# Substitutions in a minibinder against a Methylobacterium DUF6894 protein

The binder covers a surface of the target, a DUF6894 domain-containing protein from Methylobacterium, where a helix meets neighbouring strands and loops. Nonpolar and charged side chains lie close together here, and the 90-residue minibinder rests against them mainly through its first helix.

Target sequence: MPRFYFDIHDEEWNRDTTGHEFSNLDDAIAQAKRTLPAMALDHLPQNGDHHTVTVLVTDEDGRPVYTATLSFNGLLLGR

Starting binder: MLKPYRFSVPGGGRKVYVVFISNDEELTINIGLRLRRIIARKLKEGKNESLKDIVKSISKDLRRILKRDPKVKDFYIEIFEDGLIVYIIQ

Predicted structure:
């Protein structure tokens, strides 16, 4: 079964050196889609109005095969 | 048969070890990836804290994650000076 790696970026890269086997790419993508929003919730904006989290999925050959980004951008309006 | 999911996170010349024992692979991957990010941040921010105190702080965040997850029926966390073992029950 193919193995995929999930690197996470918010302020810096957190590399996945373990990886996980999936039946196919679509299953790895589904995992990324489930995990990315949960990561945003784990680290609620504490130090500002701008918070971005990116997942990068790579295959066993080191080839990037999928990426997704979730951003929070708050703005204080008016007075 | 489910095998344990193990990883470590380096930072600041220190390393935190994690083992998940669970029969739900998707849940384990989800929580494991989230925990890697939390550990990396705490190691970076806690350069002047003991590894034991950092691991305690990690376990506190992990308990919050597990308590909020509707797929987690129960859990148990064993804490060591440089790591933790997580048992997830569904």
């Amino acid at each position: 079964m193919p193995r995929f790696y999930f690197d996470i970026h918010d302020e810096e890269w957190n590399r996945d050196t373990t990886g996980h086997e999936f039946s196919n790419l679509d299953d790895a993508i589904a995992q990324a889609k489930r995990t990315l929003p949960a990561m945003a919730l784990d680290h609620l904006p504490q130090n500002g109005d701008h918070h971005t989290v990116t997942v990068l999925v790579t295959d066993e050959d080191g080839r990037p095969v999928y990426t997704a980004t979730l951003s929070f951008n708050g703005l204080l309006l008016g007075r | 048969m489910l095998k344990p999911y193990r990883f470590s996170v380096p930072g600041g010349g220190r390393k935190v070890y994690v083992v998940f024992i669970s029969n739900d692979e998707e849940l384990t991957i989800n929580i494991g990836l989230r925990l890697r990010r939390i550990i990396a941040r705490k190691l970076k921010e806690g350069k002047n804290e003991s590894l034991k105190d950092i691991v305690k702080s990690i376990s506190k965040d992990l308990r919050r994650i597990l308590k909020r997850d509707p797929k987690v029926k129960d859990f148990y966390i064993e804490i060591f000076e440089d790591g933790l073992i997580v048992y997830i029950i569904q």

All structures and binding outcomes here are computed, and none is measured. Each variant is compared with the parent sequence, the best design up to that point. Substitutions are always in the binder, and residues belong to the binder unless assigned to the target.

## Arg34 to Phe and Arg36 to Glu

Problem: In the first helix, Arg34 lies against target Ala38 and Met39 and forms a salt bridge with target Asp42. Arg36 pairs with target Asp16 and hydrogen-bonds to target Thr18. What happens with Phe34 and Glu36?

Solution: Predicted affinity decreases sharply, and no reliable complex emerges. Losing both salt bridges and placing an acid near target Asp16 probably contribute, though the effects cannot be separated.

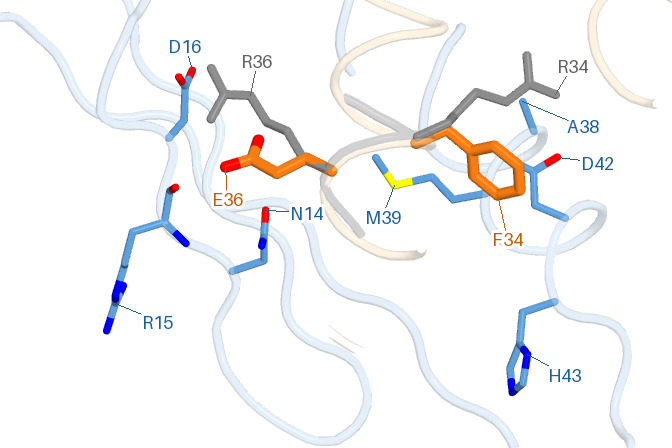
Arg34 to Phe and Arg36 to Glu, overlaid on the parent's pose near target Asp16 and Asp42, with old side chains gray, new ones orange and target residues blue. Only one of the repeated predictions is pictured each time, with dashes for its possible hydrogen bonds; a bond that most other predictions lack is treated as absent in the text.

## Arg36 to Ser and Arg37 to Asp

Problem: Next to Arg36, Arg37 forms a salt bridge with target Asp10, packs against target Met39 and hydrogen-bonds to its backbone. How do Ser36 and Asp37 fare?

Solution: Predicted binding is far weaker, and the binder's placement becomes uncertain. Serine is probably too short to reach target Asp16, while aspartate may repel target Asp10.

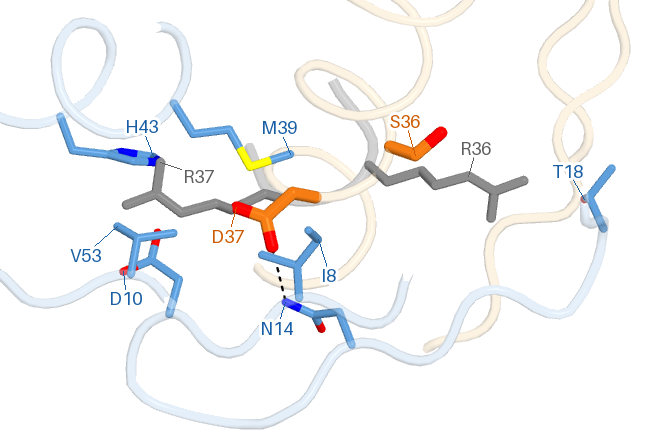
Arg36 to Ser and Arg37 to Asp, with target Asp10, Thr18 and Met39.

## Arg37 to Tyr and Lys44 to Arg

Problem: Arg37 touches target Asp10 and Met39, and Lys44, further along the helix, pairs with target Glu12. What follows from Tyr37 and Arg44?

Solution: The variant is predicted to bind more tightly and becomes the parent sequence. Tyr37 lies against target Ile8, Met39, His43 and Val53 and hydrogen-bonds to target Asp10. Arg44 forms salt bridges with target Asp10, Glu11 and Glu12. Both the ring's packing and the wider charge pairing could help.

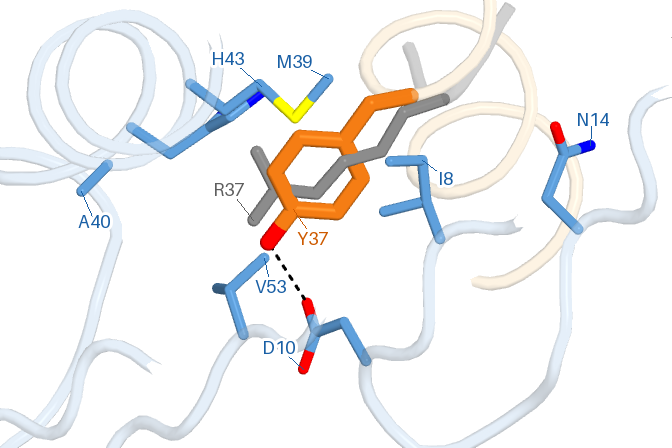
Arg37 to Tyr among target Ile8, Asp10, Met39, His43 and Val53.

## Ile29 to Gln

Problem: Ile29, early in the first helix, rests against target His20, Phe22 and Gln31. How does glutamine do here?

Solution: The modelled interaction gets weaker. Gln29 gains a hydrogen bond to target His20 but loses contact with target Phe22, suggesting that nonpolar packing is worth more here.

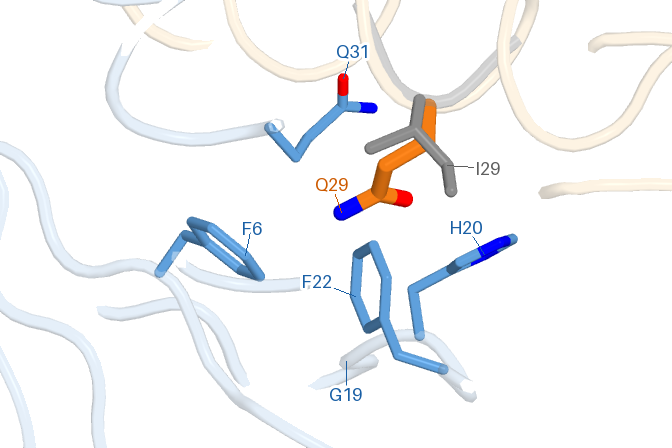
Ile29 to Gln beside target His20, Phe22 and Gln31.

## Gly11 to Tyr

Problem: Gly11, in the first strand, has no lasting contact with the target. What does tyrosine do?

Solution: Predicted affinity decreases. Tyr11 finds no stable partner either, while Tyr37 loses its hydrogen bond to target Asp10 and its contact with target Ile8. Any effect appears indirect.

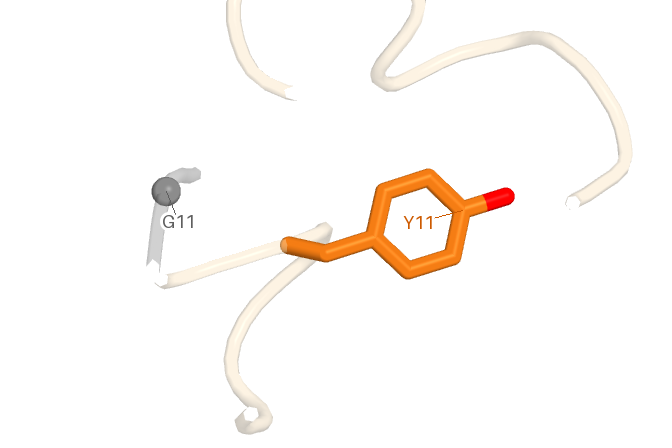
Gly11 to Tyr, with the old binder overlaid on the new pose and no target residue near enough to show.

## Gly11 to Tyr and Tyr76 to Lys

Problem: Like Gly11, Tyr76 in the third strand makes no consistent target contact. What if Tyr11 comes with Lys76?

Solution: The pair is predicted to be tolerated, with little change, and is not carried forward. Tyr11 now packs against and hydrogen-bonds to target Glu12, while Arg44 loses its salt bridge there, perhaps an even trade. Lys76 gains no partner.

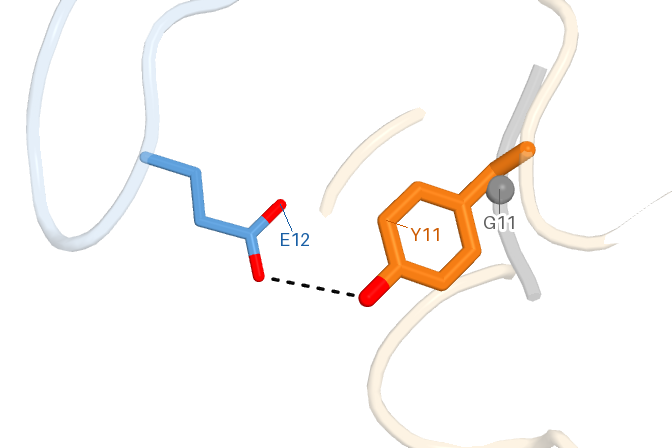
Gly11 to Tyr next to target Glu12.

## Asn23 to Ser and Ile29 to Thr

Problem: Asn23 sits in a loop without a regular target partner, and Ile29 touches target His20, Phe22 and Gln31. How do Ser23 and Thr29 fare?

Solution: This variant is predicted to bind more weakly. Ser23 makes no lasting contact, and Thr29, like glutamine, misses target Phe22. That loss is a plausible cause, though it is not isolated.

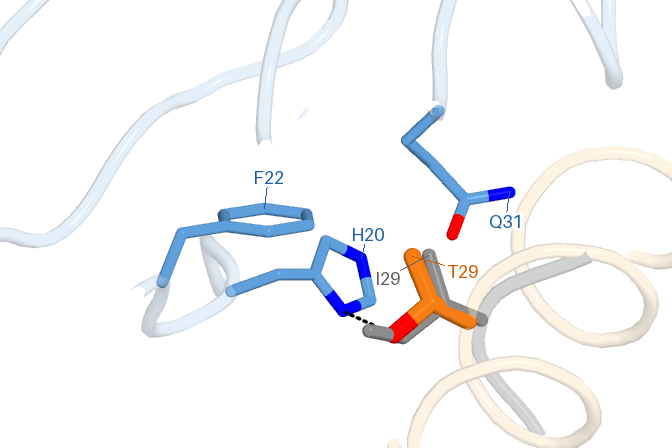
Ile29 to Thr with target His20, Phe22 and Gln31.

## Glu25 to Lys

Problem: Glu25, in the loop before the first helix, only grazes target Glu21. What does reversing its charge do?

Solution: Predicted affinity increases, and Lys25 joins the parent sequence. It hydrogen-bonds to the backbone of target Glu21, and Arg36 gains contacts with target Ile8 and Asn14. Removing an acid near another acid probably helps too.

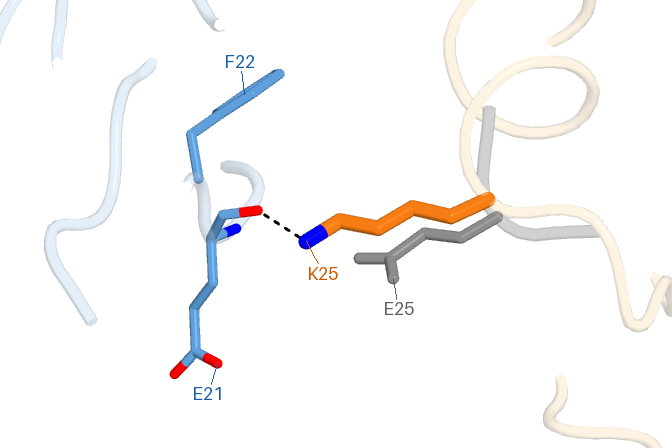
Glu25 to Lys near target Glu21 and Phe22.

## Glu26 to Asp and Tyr37 to Phe

Problem: Glu26, in the first helix, forms a salt bridge with target Arg34. Tyr37 now hydrogen-bonds to target Asp10 and His51 and packs against target Met39, His43 and Val53. What happens with Asp26 and Phe37?

Solution: Predicted binding is weaker. The shorter Asp26 scarcely reaches target Arg34. Phe37 touches target Ile8, Asp10 and His43 but has no hydroxyl for hydrogen bonding. Either loss could be responsible.

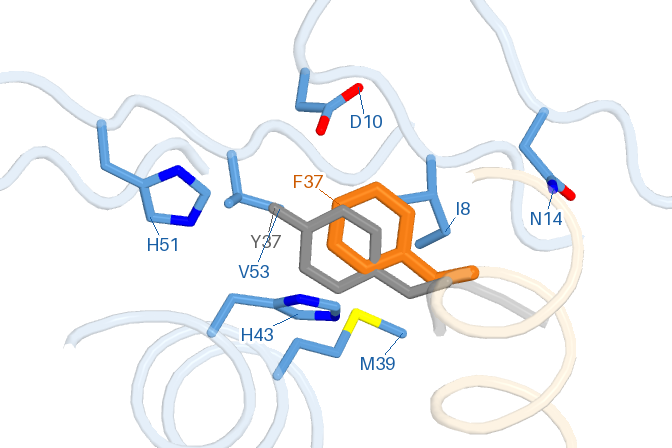
Tyr37 to Phe among target Ile8, Asp10, His43 and His51.

## Phe7 to Trp and Arg34 to Met

Problem: Phe7, in the first strand, brushes target Thr18. Arg34 lies on target Ala38 and Met39 and pairs with target Asp42. How do Trp7 and Met34 do?

Solution: The modelled interaction gets much weaker. Trp7 remains marginal, and Met34 preserves the packing without the salt bridge. The charge at 34 probably matters, even though Arg64 now pairs with target Asp42, but Trp7 may contribute.

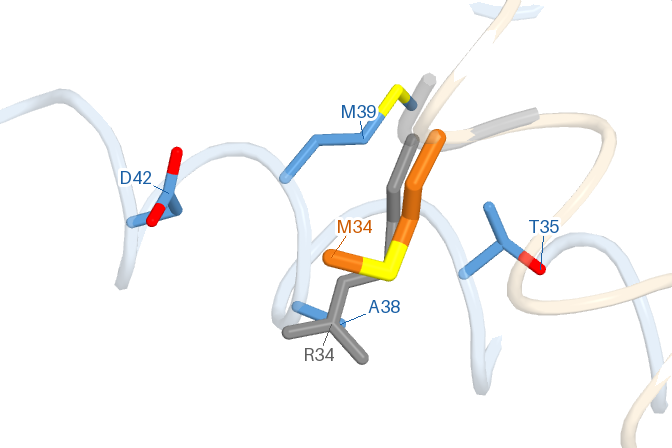
Arg34 to Met beside target Ala38, Met39 and Asp42.

## Lys25 to Val and Arg34 to Asn

Problem: Lys25 bonds to the backbone of target Glu21, and Arg34 pairs with target Asp42. What follows from Val25 and Asn34?

Solution: The pair is predicted to be severely damaging, with no dependable binding geometry. Every replacement of Arg34 so far accompanies a large predicted loss, which implicates the arginine, although each comes with another substitution.

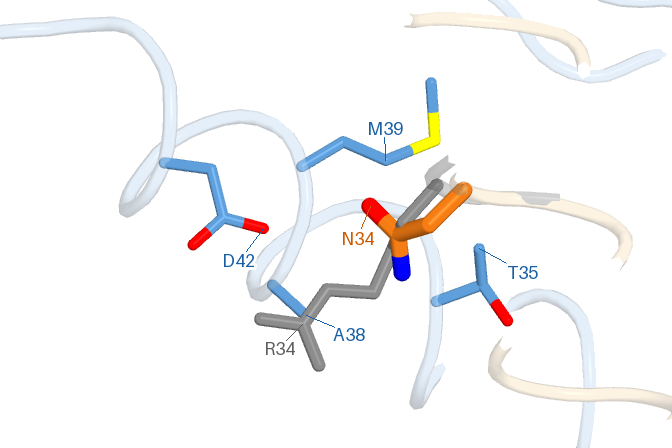
Arg34 to Asn with target Thr35, Ala38, Met39 and Asp42.

## Ile29 to Thr and Arg41 to Gln

Problem: Ile29 packs against target His20, Phe22 and Gln31. Arg41, in the same helix, pairs with target Asp10, lies against target His43 and hydrogen-bonds to target Asn47. How do Thr29 and Gln41 fare?

Solution: Predicted affinity decreases steeply. Thr29 again misses target Phe22, and Gln41 makes only a hydrogen bond to target His43. Losses at separate points along the helix may add up.

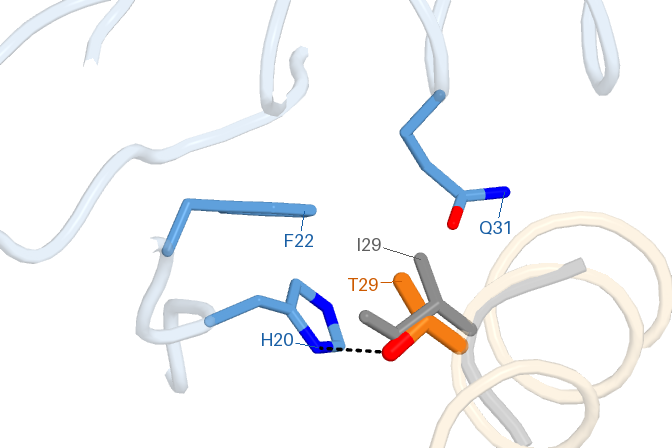
Ile29 to Thr near target His20, Phe22 and Gln31.

## Ile65 to Val

Problem: Ile65, in the second helix, rests against target Asp42. What does the smaller valine do?

Solution: Predicted binding is essentially unchanged, and the parent sequence keeps Ile65. Val65 hardly reaches target Asp42, so this contact seems to contribute little.

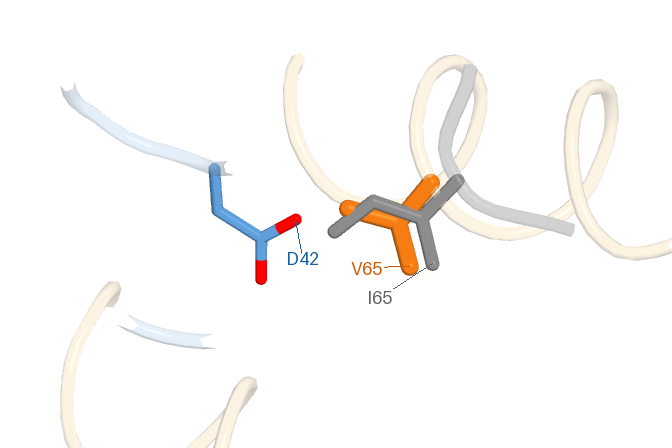
Ile65 to Val beside target Asp42.

## Ile29 to Glu and Arg44 to Trp

Problem: Ile29 covers target Phe22 and its neighbours, while Arg44 forms salt bridges with target Asp10 and Glu11. What happens with Glu29 and Trp44?

Solution: The variant is predicted to bind far more weakly, and its docking cannot be trusted. Burying an acid against an aromatic ring and taking a positive charge from the acidic loop are both likely costs.

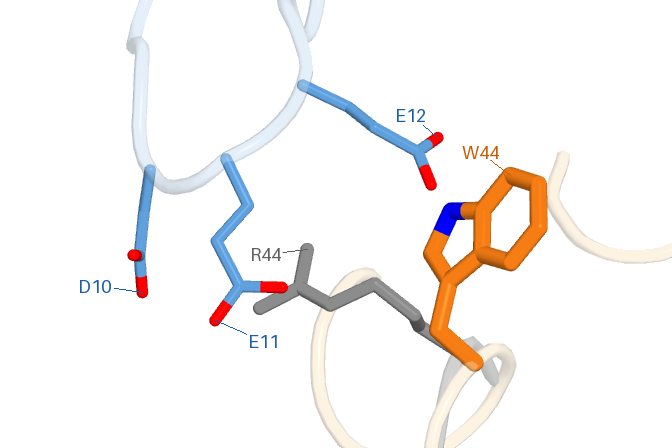
Arg44 to Trp, overlaid on the parent's pose near target Asp10, Glu11 and Glu12.

## Arg41 to Ala

Problem: Arg41 reaches target Asp10, His43 and Asn47. How does alanine do in its place?

Solution: The substitution is predicted to be damaging. Ala41 keeps none of those contacts, which suggests that this position needs a long side chain able to make polar bonds.

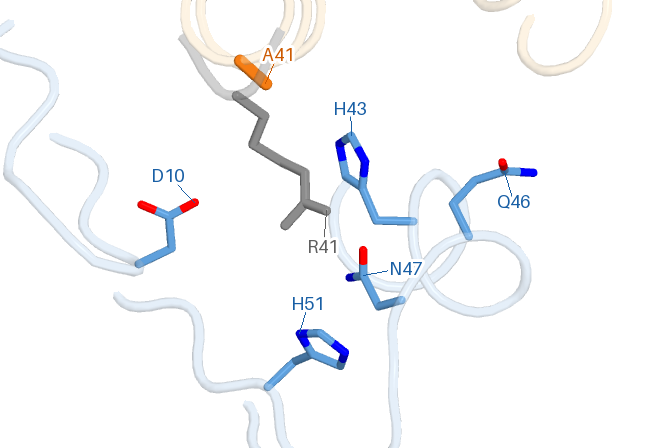
Arg41 to Ala with target Asp10, His43 and Asn47.

## Glu26 to Gln

Problem: Glu26 pairs with target Arg34. What does the similarly sized, neutral glutamine do?

Solution: Predicted binding is weaker. Gln26 still touches target Arg34 but cannot form a salt bridge. Together with the Asp26 variant, this suggests that both charge and reach matter.

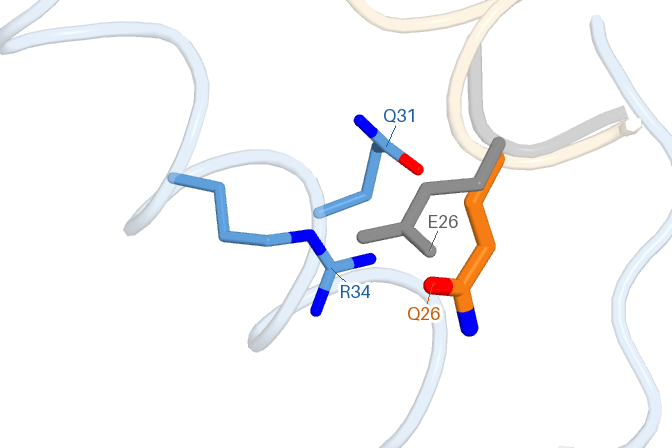
Glu26 to Gln near target Gln31 and Arg34.

## Gly11 to Tyr and Ile38 to Leu

Problem: Gly11 has no stable target partner, and Ile38, in the first helix, lies against target His43. How do Tyr11 and Leu38 fare together?

Solution: The modelled interaction gets stronger, and both enter the parent sequence. Tyr11 packs against and hydrogen-bonds to target Glu12, Leu38 stays on target His43, and Arg36 regains its bonds to target Asp16 and Thr18. Since Tyr11 alone lowers predicted affinity in an earlier parent, the gain may depend on Leu38 or on the combination.

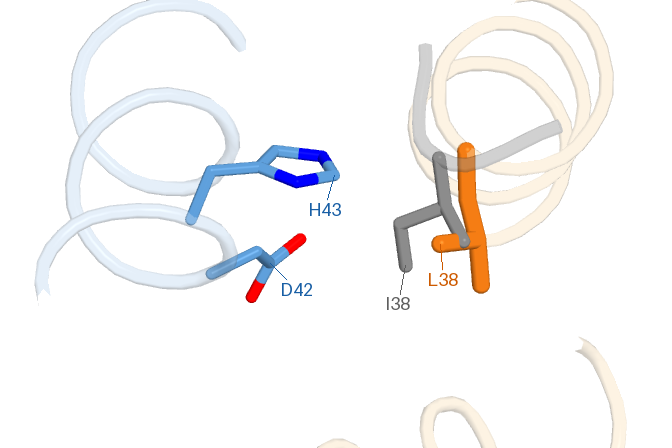
Ile38 to Leu beside target Asp42 and His43.

## Arg6 to Glu and Lys71 to Ser

Problem: Neither Arg6, in the first strand, nor Lys71, in a loop, keeps contact with the target. What follows from Glu6 and Ser71?

Solution: Predicted affinity decreases. Neither new residue engages the target, so direct contacts do not explain the result. A less positive binder may suit this acidic target less well.

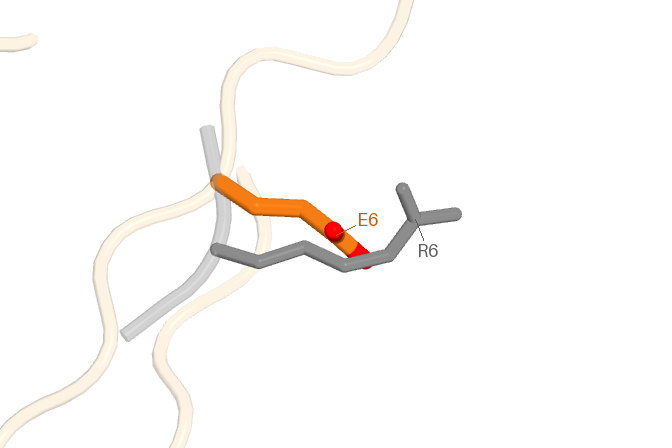
Arg6 to Glu, with no target residue close enough to appear.

## Arg41 to Lys and Arg44 to Pro

Problem: Arg41 now touches target His43 and hydrogen-bonds to target Asn47, while Arg44 pairs with target Asp10. What happens with Lys41 and Pro44?

Solution: The variant is predicted to bind more weakly. Lys41 pairs with target Asp10 and stays on target His43 but misses target Asn47. Pro44 has no lasting contact, and Tyr11 loses target Glu12. Proline may also distort the helix, though its effect is not isolated.

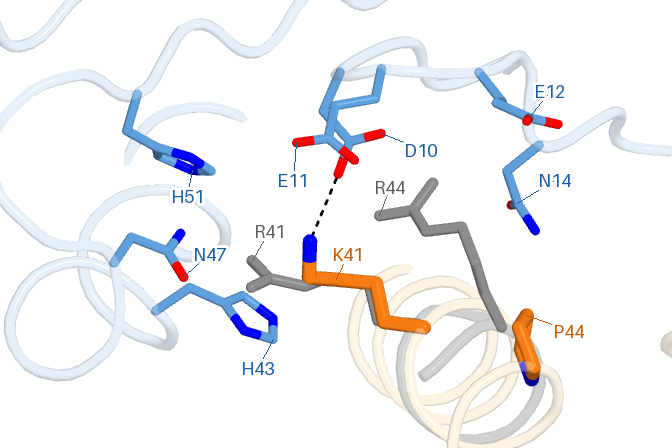
Arg41 to Lys and Arg44 to Pro, with target Asp10, Glu12, His43 and Asn47.

## The resulting design

The best design carries Gly11 to Tyr, Glu25 to Lys, Arg37 to Tyr, Ile38 to Leu and Lys44 to Arg. It is predicted to bind much more tightly than the starting binder, through a confidently modelled interface.

Final binder: MLKPYRFSVPYGGRKVYVVFISNDKELTINIGLRLRYLIARKLREGKNESLKDIVKSISKDLRRILKRDPKVKDFYIEIFEDGLIVYIIQ

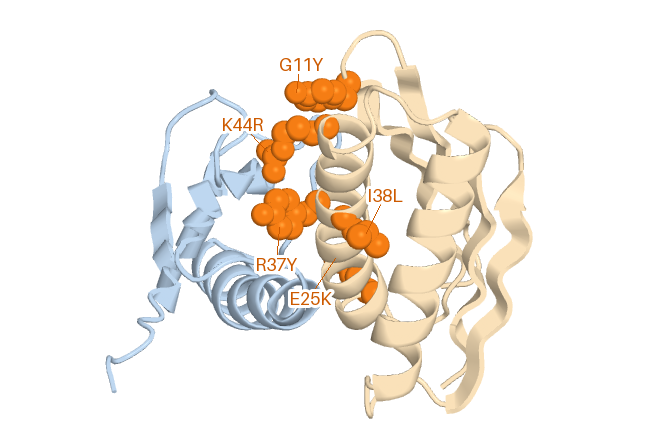
The whole final complex, with the target pale blue, the binder pale orange and side chains that differ from the start as orange spheres.

## What this target wants from a binder

The predictions favor a helix with long, positive side chains facing the target's acids: Arg34 at target Asp42, Arg36 at target Asp16 and Arg44 at target Asp10, with Arg41 reaching target His43 and Asn47. Evidence for all but Arg41 comes from paired substitutions. Near the start of the helix, they favor Lys25 beside target Glu21 and the charge and length of Glu26 opposite target Arg34.

Between these charges, the predictions favor nonpolar Ile29 on target Phe22, and Tyr37, which combines ring packing with a hydrogen bond to target Asp10. Leu38 and Tyr11 are favored as a pair, while position 65 tolerates a smaller side chain. Tyr5, Asn30 and Leu33 also contact the target but are untested.

The predictions argue against polar residues at 29, acids facing the target's acidic loop, and shortening or neutralizing the side chains that form the main salt bridges.